Engineer: The target is UDP-N-acetylglucosamine kinase from Fibrella, possibly just one domain of it, and the binder is a 66-residue minibinder.

Target sequence: MATTYVIAGPPGIGKSTHGPSFINPQVDILNHDYIALRYKNAGAINFQKIASQKAKEFVTNKITNKLDFGLELNLGFDNHYSVIHDVRQRDPFRTITVILFYTDDLQLCLDRARVRQLAGGHAVEPSIVEAMYHNTFPLLAKNKHLLDRLQLVNVRAETIELIYSRRFSSPEPEFIAGSLPLWFRYYH

Starting binder: MSEKEKEDIKKLIKKYKEKSKNPKLFEIFLQGLPIFGLSEEEKKEYFELEKKFLKELKEIRKKYKK

Here is the predicted structure of the unmutated complex.
């Protein structure tokens, strides 16, 4: 029984920093934007195309060999769900678990994204960060039929806390925290 | 964002790179690297470092918000 883990949330939420703490440390995790940045920094003009090809090869290898794997995805625009659709179609017996990081503090996302840009990392325009932040729960509602399990993680500057977990095969959540962030009201 | 605000943020980054008690943790913060491999003591230091940096960043942002 193989699982695909989707570490999700708007840019600047902390997916790369905290996401691996929520899955088995032996699980390989793909981040398309980091692959693209690595090839861009190496001078490849077609770095986006190369990153896309590498991502497809990664997913194909993991599905073919029946391995667990992770994907870091913002899930802030419709086309971000395309890879989840593809995985579902290519391996119907695979478990798909989304671990969605979110925050009441949009400015935290903006600050972190800005610092990374100024330190030479991947650049995301503030308006795009805001768009993805606001699109997160509408898109989740549209696409949650693709998922087997959902985990919601609350992010604050000093704390990272699982606040909700459910398997959609069950009528009851596996876990719900005693104190919920305001953004939880957007989940339905 | 003004060029002066960008310059102040870059100076803050440089300050932490040069004067951080644990430069490894600041690099983890800047690059967005995983923390799951850190000791519990190092994780505590990481969160304290992030909190302090973001607080100073907030003061820079306030300076230019007028």

What does the site look like?

Analyst: It is mostly helical. One stretch of the target runs from Ser16 to Ser21, and another from Gln107 to Ala119, mixing charged and hydrophobic side chains, with Ala157 and Glu158 in a nearby loop. The binder has three helices and a loop joining the second to the third. Every structure and binding effect here is computed, not measured.

Engineer: What do L30K, Y46F and E50F do to the starting design?

Analyst: The variant ranks lower. In the binder's third helix, Phe46 still rests against target Thr17, but Phe50 trades a salt bridge with target Arg112 for packing against it and Ala157. Lys30 reaches target Ala119. Binder Lys51 also loses its salt bridge to target Glu158, and binder Gly32 a backbone hydrogen bond to Thr17. These polar losses plausibly outweigh the added packing.

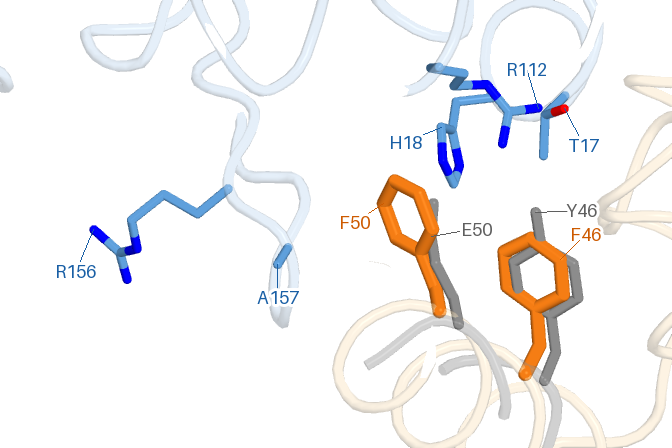
E50F and Y46F near target Thr17, Arg112 and Ala157, with old side chains gray, new ones orange and target residues blue. Dashes in these pictures mark polar contacts in a single prediction; the description keeps to bonds found in a majority of the models.

Engineer: And L30V with L33W?

Analyst: Predicted affinity is essentially unchanged. Binder position 30, in the second helix, only grazes the target with either side chain. In the loop, Trp33 loses the backbone hydrogen bond that Leu33 makes to target Thr17, and its large ring finds little to touch.

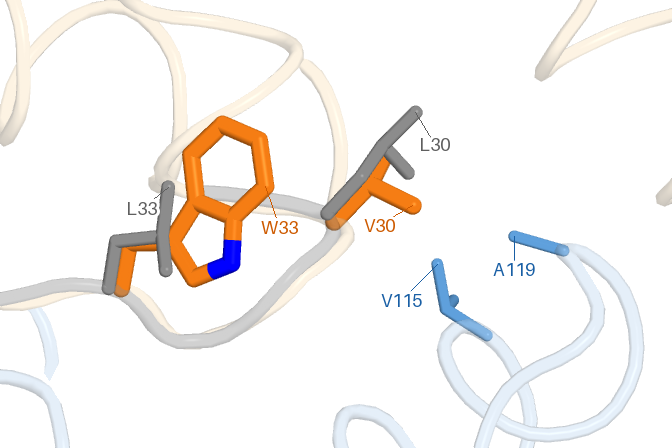
L30V and L33W, shown with target Val115 and Ala119.

Engineer: How do G32H and L57R fare?

Analyst: The modelled interaction gets much weaker. Binder His32 adds hydrogen bonds to target Arg112 and Arg116, but loses glycine's backbone-to-backbone bond with Thr17. In the third helix, Arg57 forms a salt bridge with target Asp111 and gives up leucine's contact with Val115. Either the close loop fit or the hydrophobic cover may be worth more than the new polar contacts.

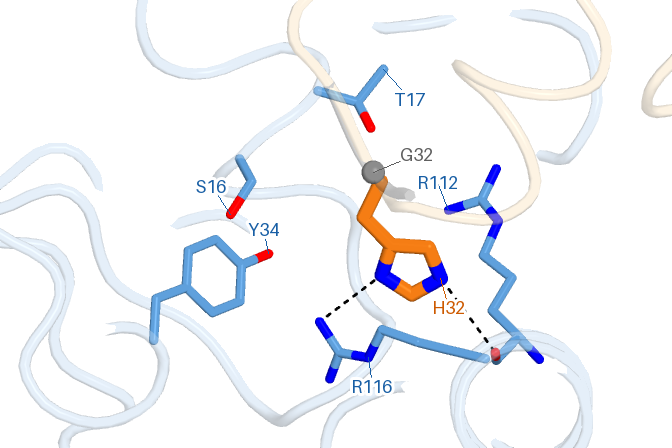
G32H among target Thr17, Arg112 and Arg116.

Engineer: What about L33F, L57N and R61I?

Analyst: Predicted affinity falls sharply. Binder Phe33 loses the backbone bond to target Thr17, Asn57 leaves target Asp111 and Val115, and Ile61 replaces a salt bridge to Asp111 with packing against it and Arg114. Since the earlier variant with Trp33 loses that same bond without penalty, the third-helix mutations are the likelier cause.

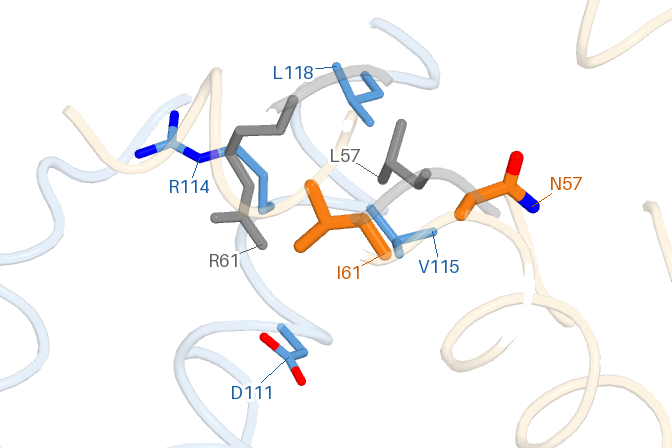
R61I and L57N near target Asp111, Arg114 and Val115, with the old binder laid onto the new pose.

Engineer: Does L33N with K51H change anything?

Analyst: The ranking holds about level. Binder Asn33 keeps the bond to target Thr17, which uses the main chain. His51, in the third helix, swaps lysine's salt bridge with target Glu158 for a hydrogen bond, so that charge pair looks dispensable.

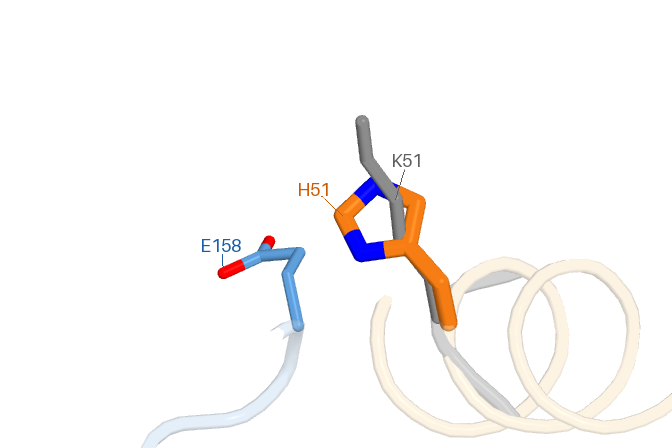
K51H beside target Glu158.

Engineer: What happens with F29M, L33I and L57F?

Analyst: The modelled interface deteriorates. Binder Met29, in the second helix, mostly loses phenylalanine's contact with target Val115, and Ile33 drops the bond to target Thr17. Phe57 keeps leucine's partners and adds target Arg114. The contacts don't single out a cause.

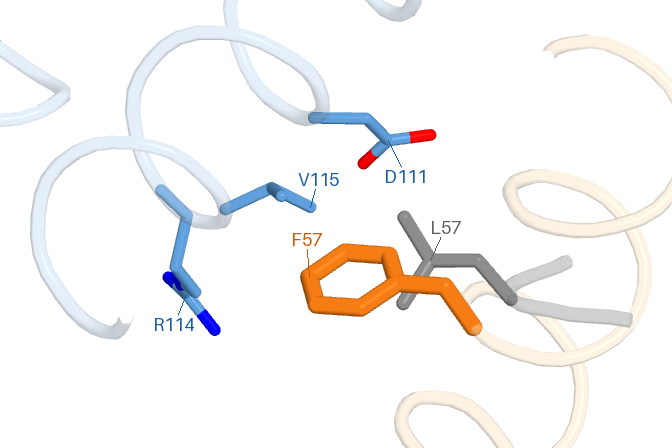
L57F with target Asp111, Arg114 and Val115.

Engineer: And F36H, K51R and L54Y together?

Analyst: This variant ranks higher and becomes the parent. Binder Leu54, in the third helix, hardly reaches the target, whereas Tyr54 lies against Asp111, Arg112 and Val115. His36 in the loop keeps target Pro20 and Ser21 but loses Pro25, and Arg51 only brushes target Glu158. Tyrosine is the likeliest contributor, since its ring can cover both valine and the carbon stems of charged residues, but no variant isolates it.

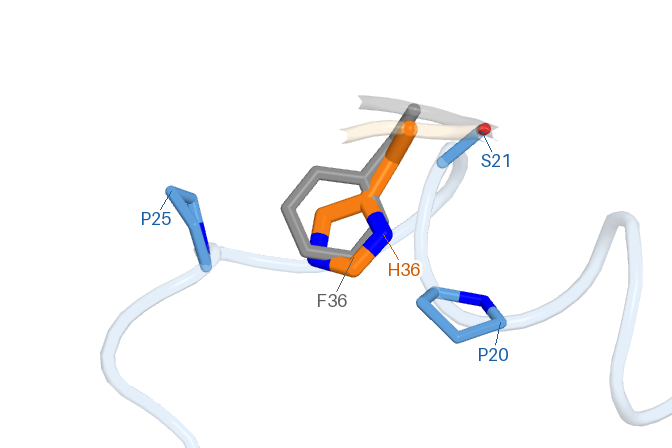
F36H beside target Pro20, Ser21 and Pro25.

Engineer: From that parent, what do Q31K and E50D do?

Analyst: The modelled interaction is about as strong as before. Binder position 31, at the end of the second helix, makes only glancing contact either way. Asp50 is shorter than glutamate yet keeps the salt bridge to target Arg112, suggesting that charge matters more than length here.

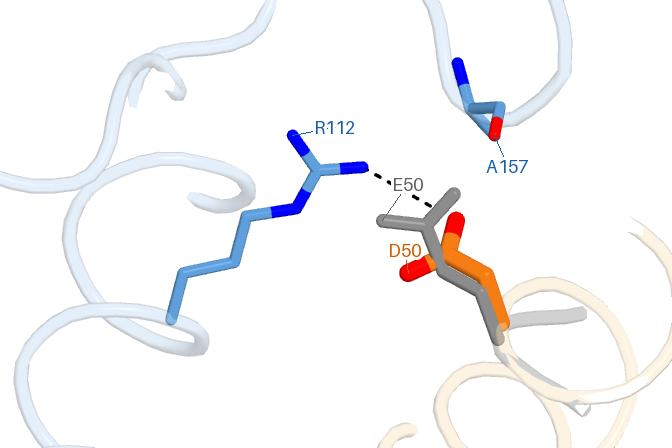
E50D near target Arg112 and Ala157.

Engineer: How about M1A with G32D?

Analyst: That pair is expected to hurt. At the binder's N-terminus, Ala1 largely loses methionine's packing against target Arg114 and Leu118. Asp32 gains a salt bridge to target Arg116 and a side-chain bond to Thr17, but glycine's backbone bonds to Thr17 disappear, and binder Tyr54 leaves target Val115. As with histidine, a side chain here may disturb the loop's fit.

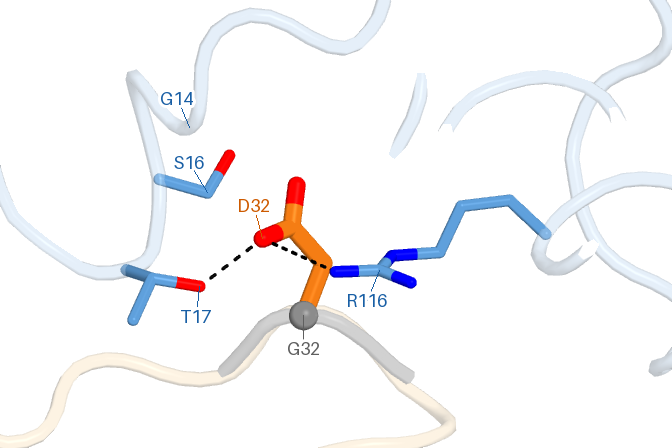
G32D among target Ser16, Thr17 and Arg116.

Engineer: What comes of Q31V and I35V?

Analyst: Predicted affinity falls. Binder Val31 gains a backbone hydrogen bond to target Tyr34. In the loop, Val35 keeps its hold on target Thr17 but, being a carbon shorter than isoleucine, no longer reaches His18. That lost packing may be the cost, though Q31V could contribute.

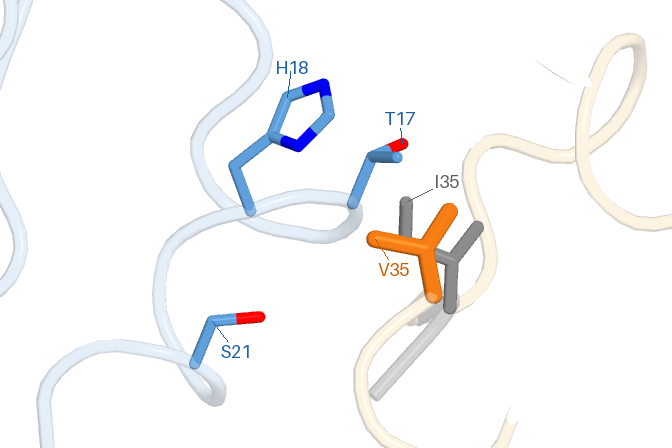
I35V beside target Thr17, His18 and Ser21.

Engineer: And F47L with F53Y, both in the third helix?

Analyst: The variant ranks far lower. Binder Phe47 lies against target His18, which Leu47 scarcely reaches. Tyr53 still meets target Val115, while binder Leu57 loses that contact and Phe29 regains it. Histidine may need an aromatic neighbour, or the added hydroxyl may sit poorly by the hydrophobic patch.

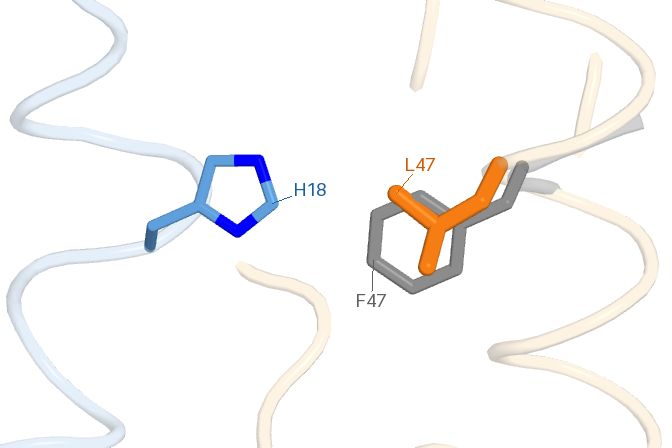
F47L next to target His18.

Engineer: What do F26M and F29V do?

Analyst: The modelled interface improves, and this variant is the new parent. Neither second-helix position has a steady target contact, in the preceding parent or afterwards. Elsewhere, binder Gln31 gains hydrogen bonds to target Arg116 and the backbone of Ala119, and binder Ile13 now touches Ala119. Smaller side chains may let the helices settle differently, but that is an inference.

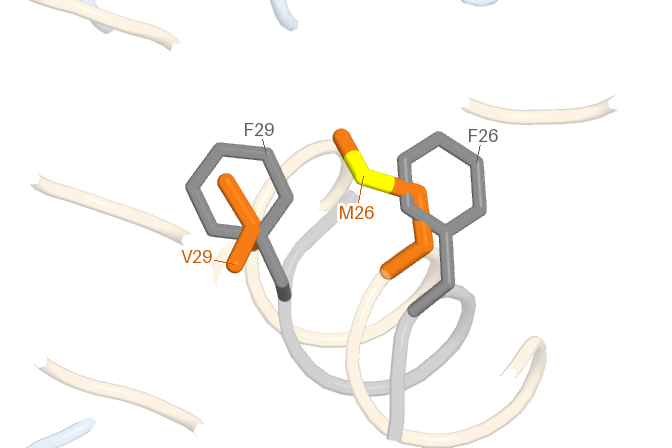
F26M and F29V, with no target residue close enough to be drawn.

Engineer: How does the combination K19N, Q31M and L33G compare?

Analyst: It ranks about the same. Binder position 19, in the first helix, stays off the target. Met31 exchanges glutamine's hydrogen bonds for packing against target Ala119 and Gly121. Gly33 bonds through its backbone to target Ser16 as well as Thr17, while binder Gly32 loses its bonds to Thr17.

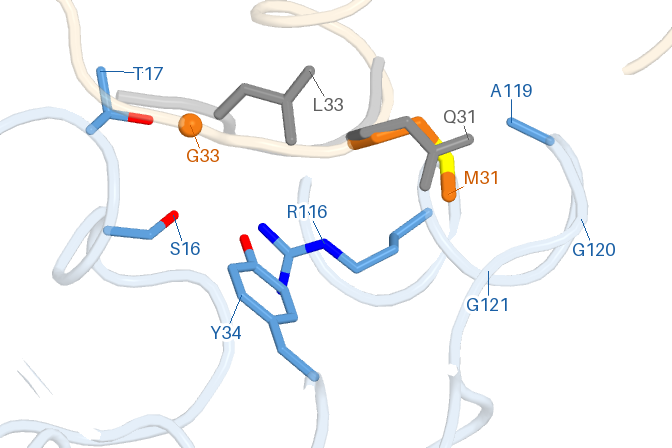
Q31M and L33G with target Ser16, Thr17, Ala119 and Gly121.

Engineer: And Q31M with L33G, leaving Lys19 in place?

Analyst: Again, predicted affinity hardly moves. The same contacts are exchanged at binder positions 31 to 33, so the gains and losses seem to balance, and K19N appears to make little difference.

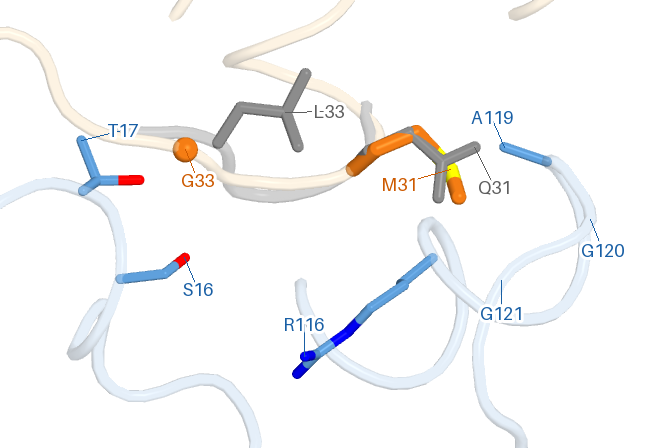
Q31M and L33G near target Ser16, Thr17, Arg116 and Ala119.

Engineer: What about K17R with L33G?

Analyst: This is expected neither to help nor to hurt. Binder Arg17 reaches from the first helix to the backbone of target Ala119, where lysine has no steady contact, but binder Gln31 loses its hydrogen bonds. Gly33 again adds target Ser16, as Gly32 loses its backbone-to-backbone bond with Thr17. The bonds seem merely to be redistributed.

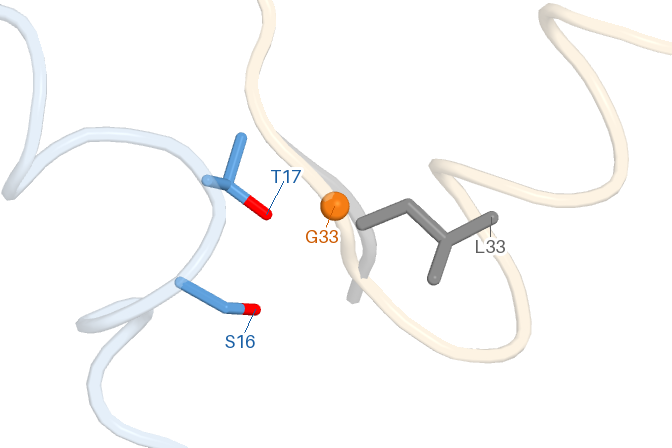
L33G beside target Ser16 and Thr17.

Engineer: And L33G with K62E?

Analyst: The modelled interface is no better or worse. Binder position 62, late in the third helix, has no steady target contact with either charge. Gly33 bonds to target Ser16 and Thr17 while Gly32 lets go, suggesting that the loop has more than one workable arrangement.

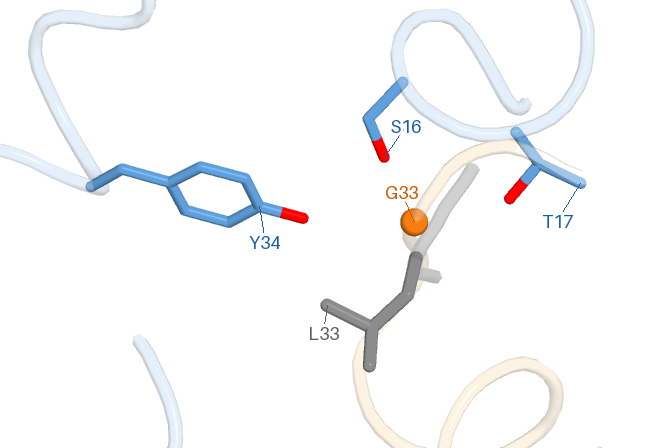
L33G with target Ser16, Thr17 and Tyr34.

Engineer: What happens with E50K, Y54P and L57F?

Analyst: The variant ranks far lower. Its position on the target is too uncertain for new contacts to be read. Binder Lys50 puts a positive charge where glutamate pairs with target Arg112. Pro54 removes the ring covering target Asp111, Arg112 and Val115, and proline tends to break helices. Either could be responsible, and Phe57 cannot be judged separately.

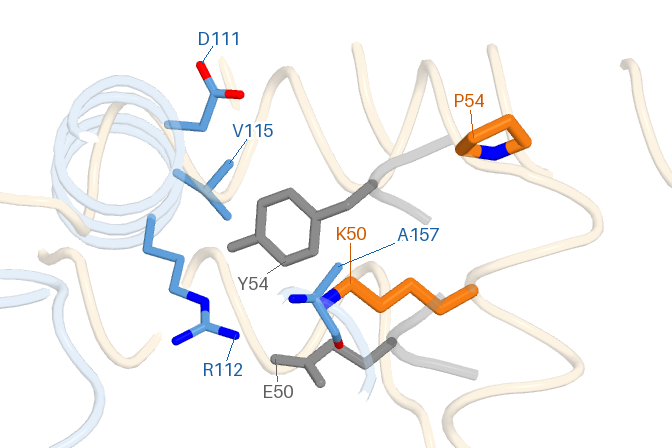
Y54P and E50K near target Asp111, Arg112 and Val115, with the variant laid onto the earlier design's pose.

Engineer: Which design comes out best overall?

Analyst: The one carrying F26M, F29V, F36H, K51R and L54Y. It ranks far higher than the start, and its interface is predicted with confidence.

Final binder: MSEKEKEDIKKLIKKYKEKSKNPKLMEIVLQGLPIHGLSEEEKKEYFELERKFYKELKEIRKKYKK

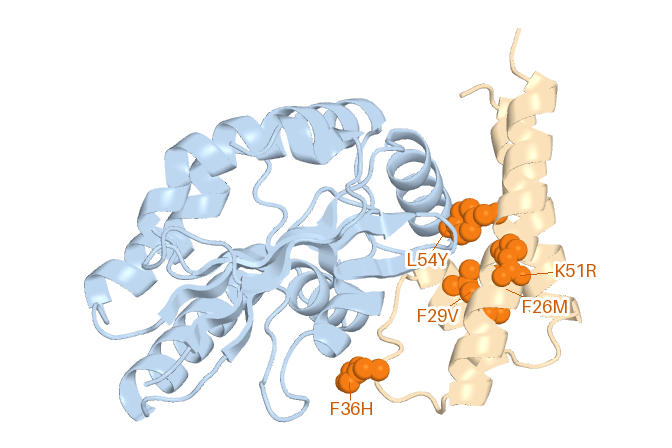
The whole final complex, with the target pale blue, the binder pale orange and side chains that differ from the start as orange spheres.

Engineer: So what does this target want from a binder?

Analyst: The predictions favor a loop whose backbone hydrogen-bonds to target Thr17, with glycine at binder position 32, and large hydrophobic side chains, Ile35 and Phe47, near target Thr17 and His18. Along the binder's third helix, they favor Phe53, Tyr54 and Leu57 covering target Val115, an acid at 50 facing Arg112, and Arg61 pairing with Asp111. Smaller residues at binder positions 26 and 29 are favored as a pair, while 31, 33 and 51 tolerate several side chains.

Most mutations come in groups, so individual blame is uncertain. Still, the predictions argue against adding a side chain at binder position 32, shrinking 35 or 47, removing the acid at 50, placing proline at 54, or making 57 polar, even when a new salt bridge is on offer.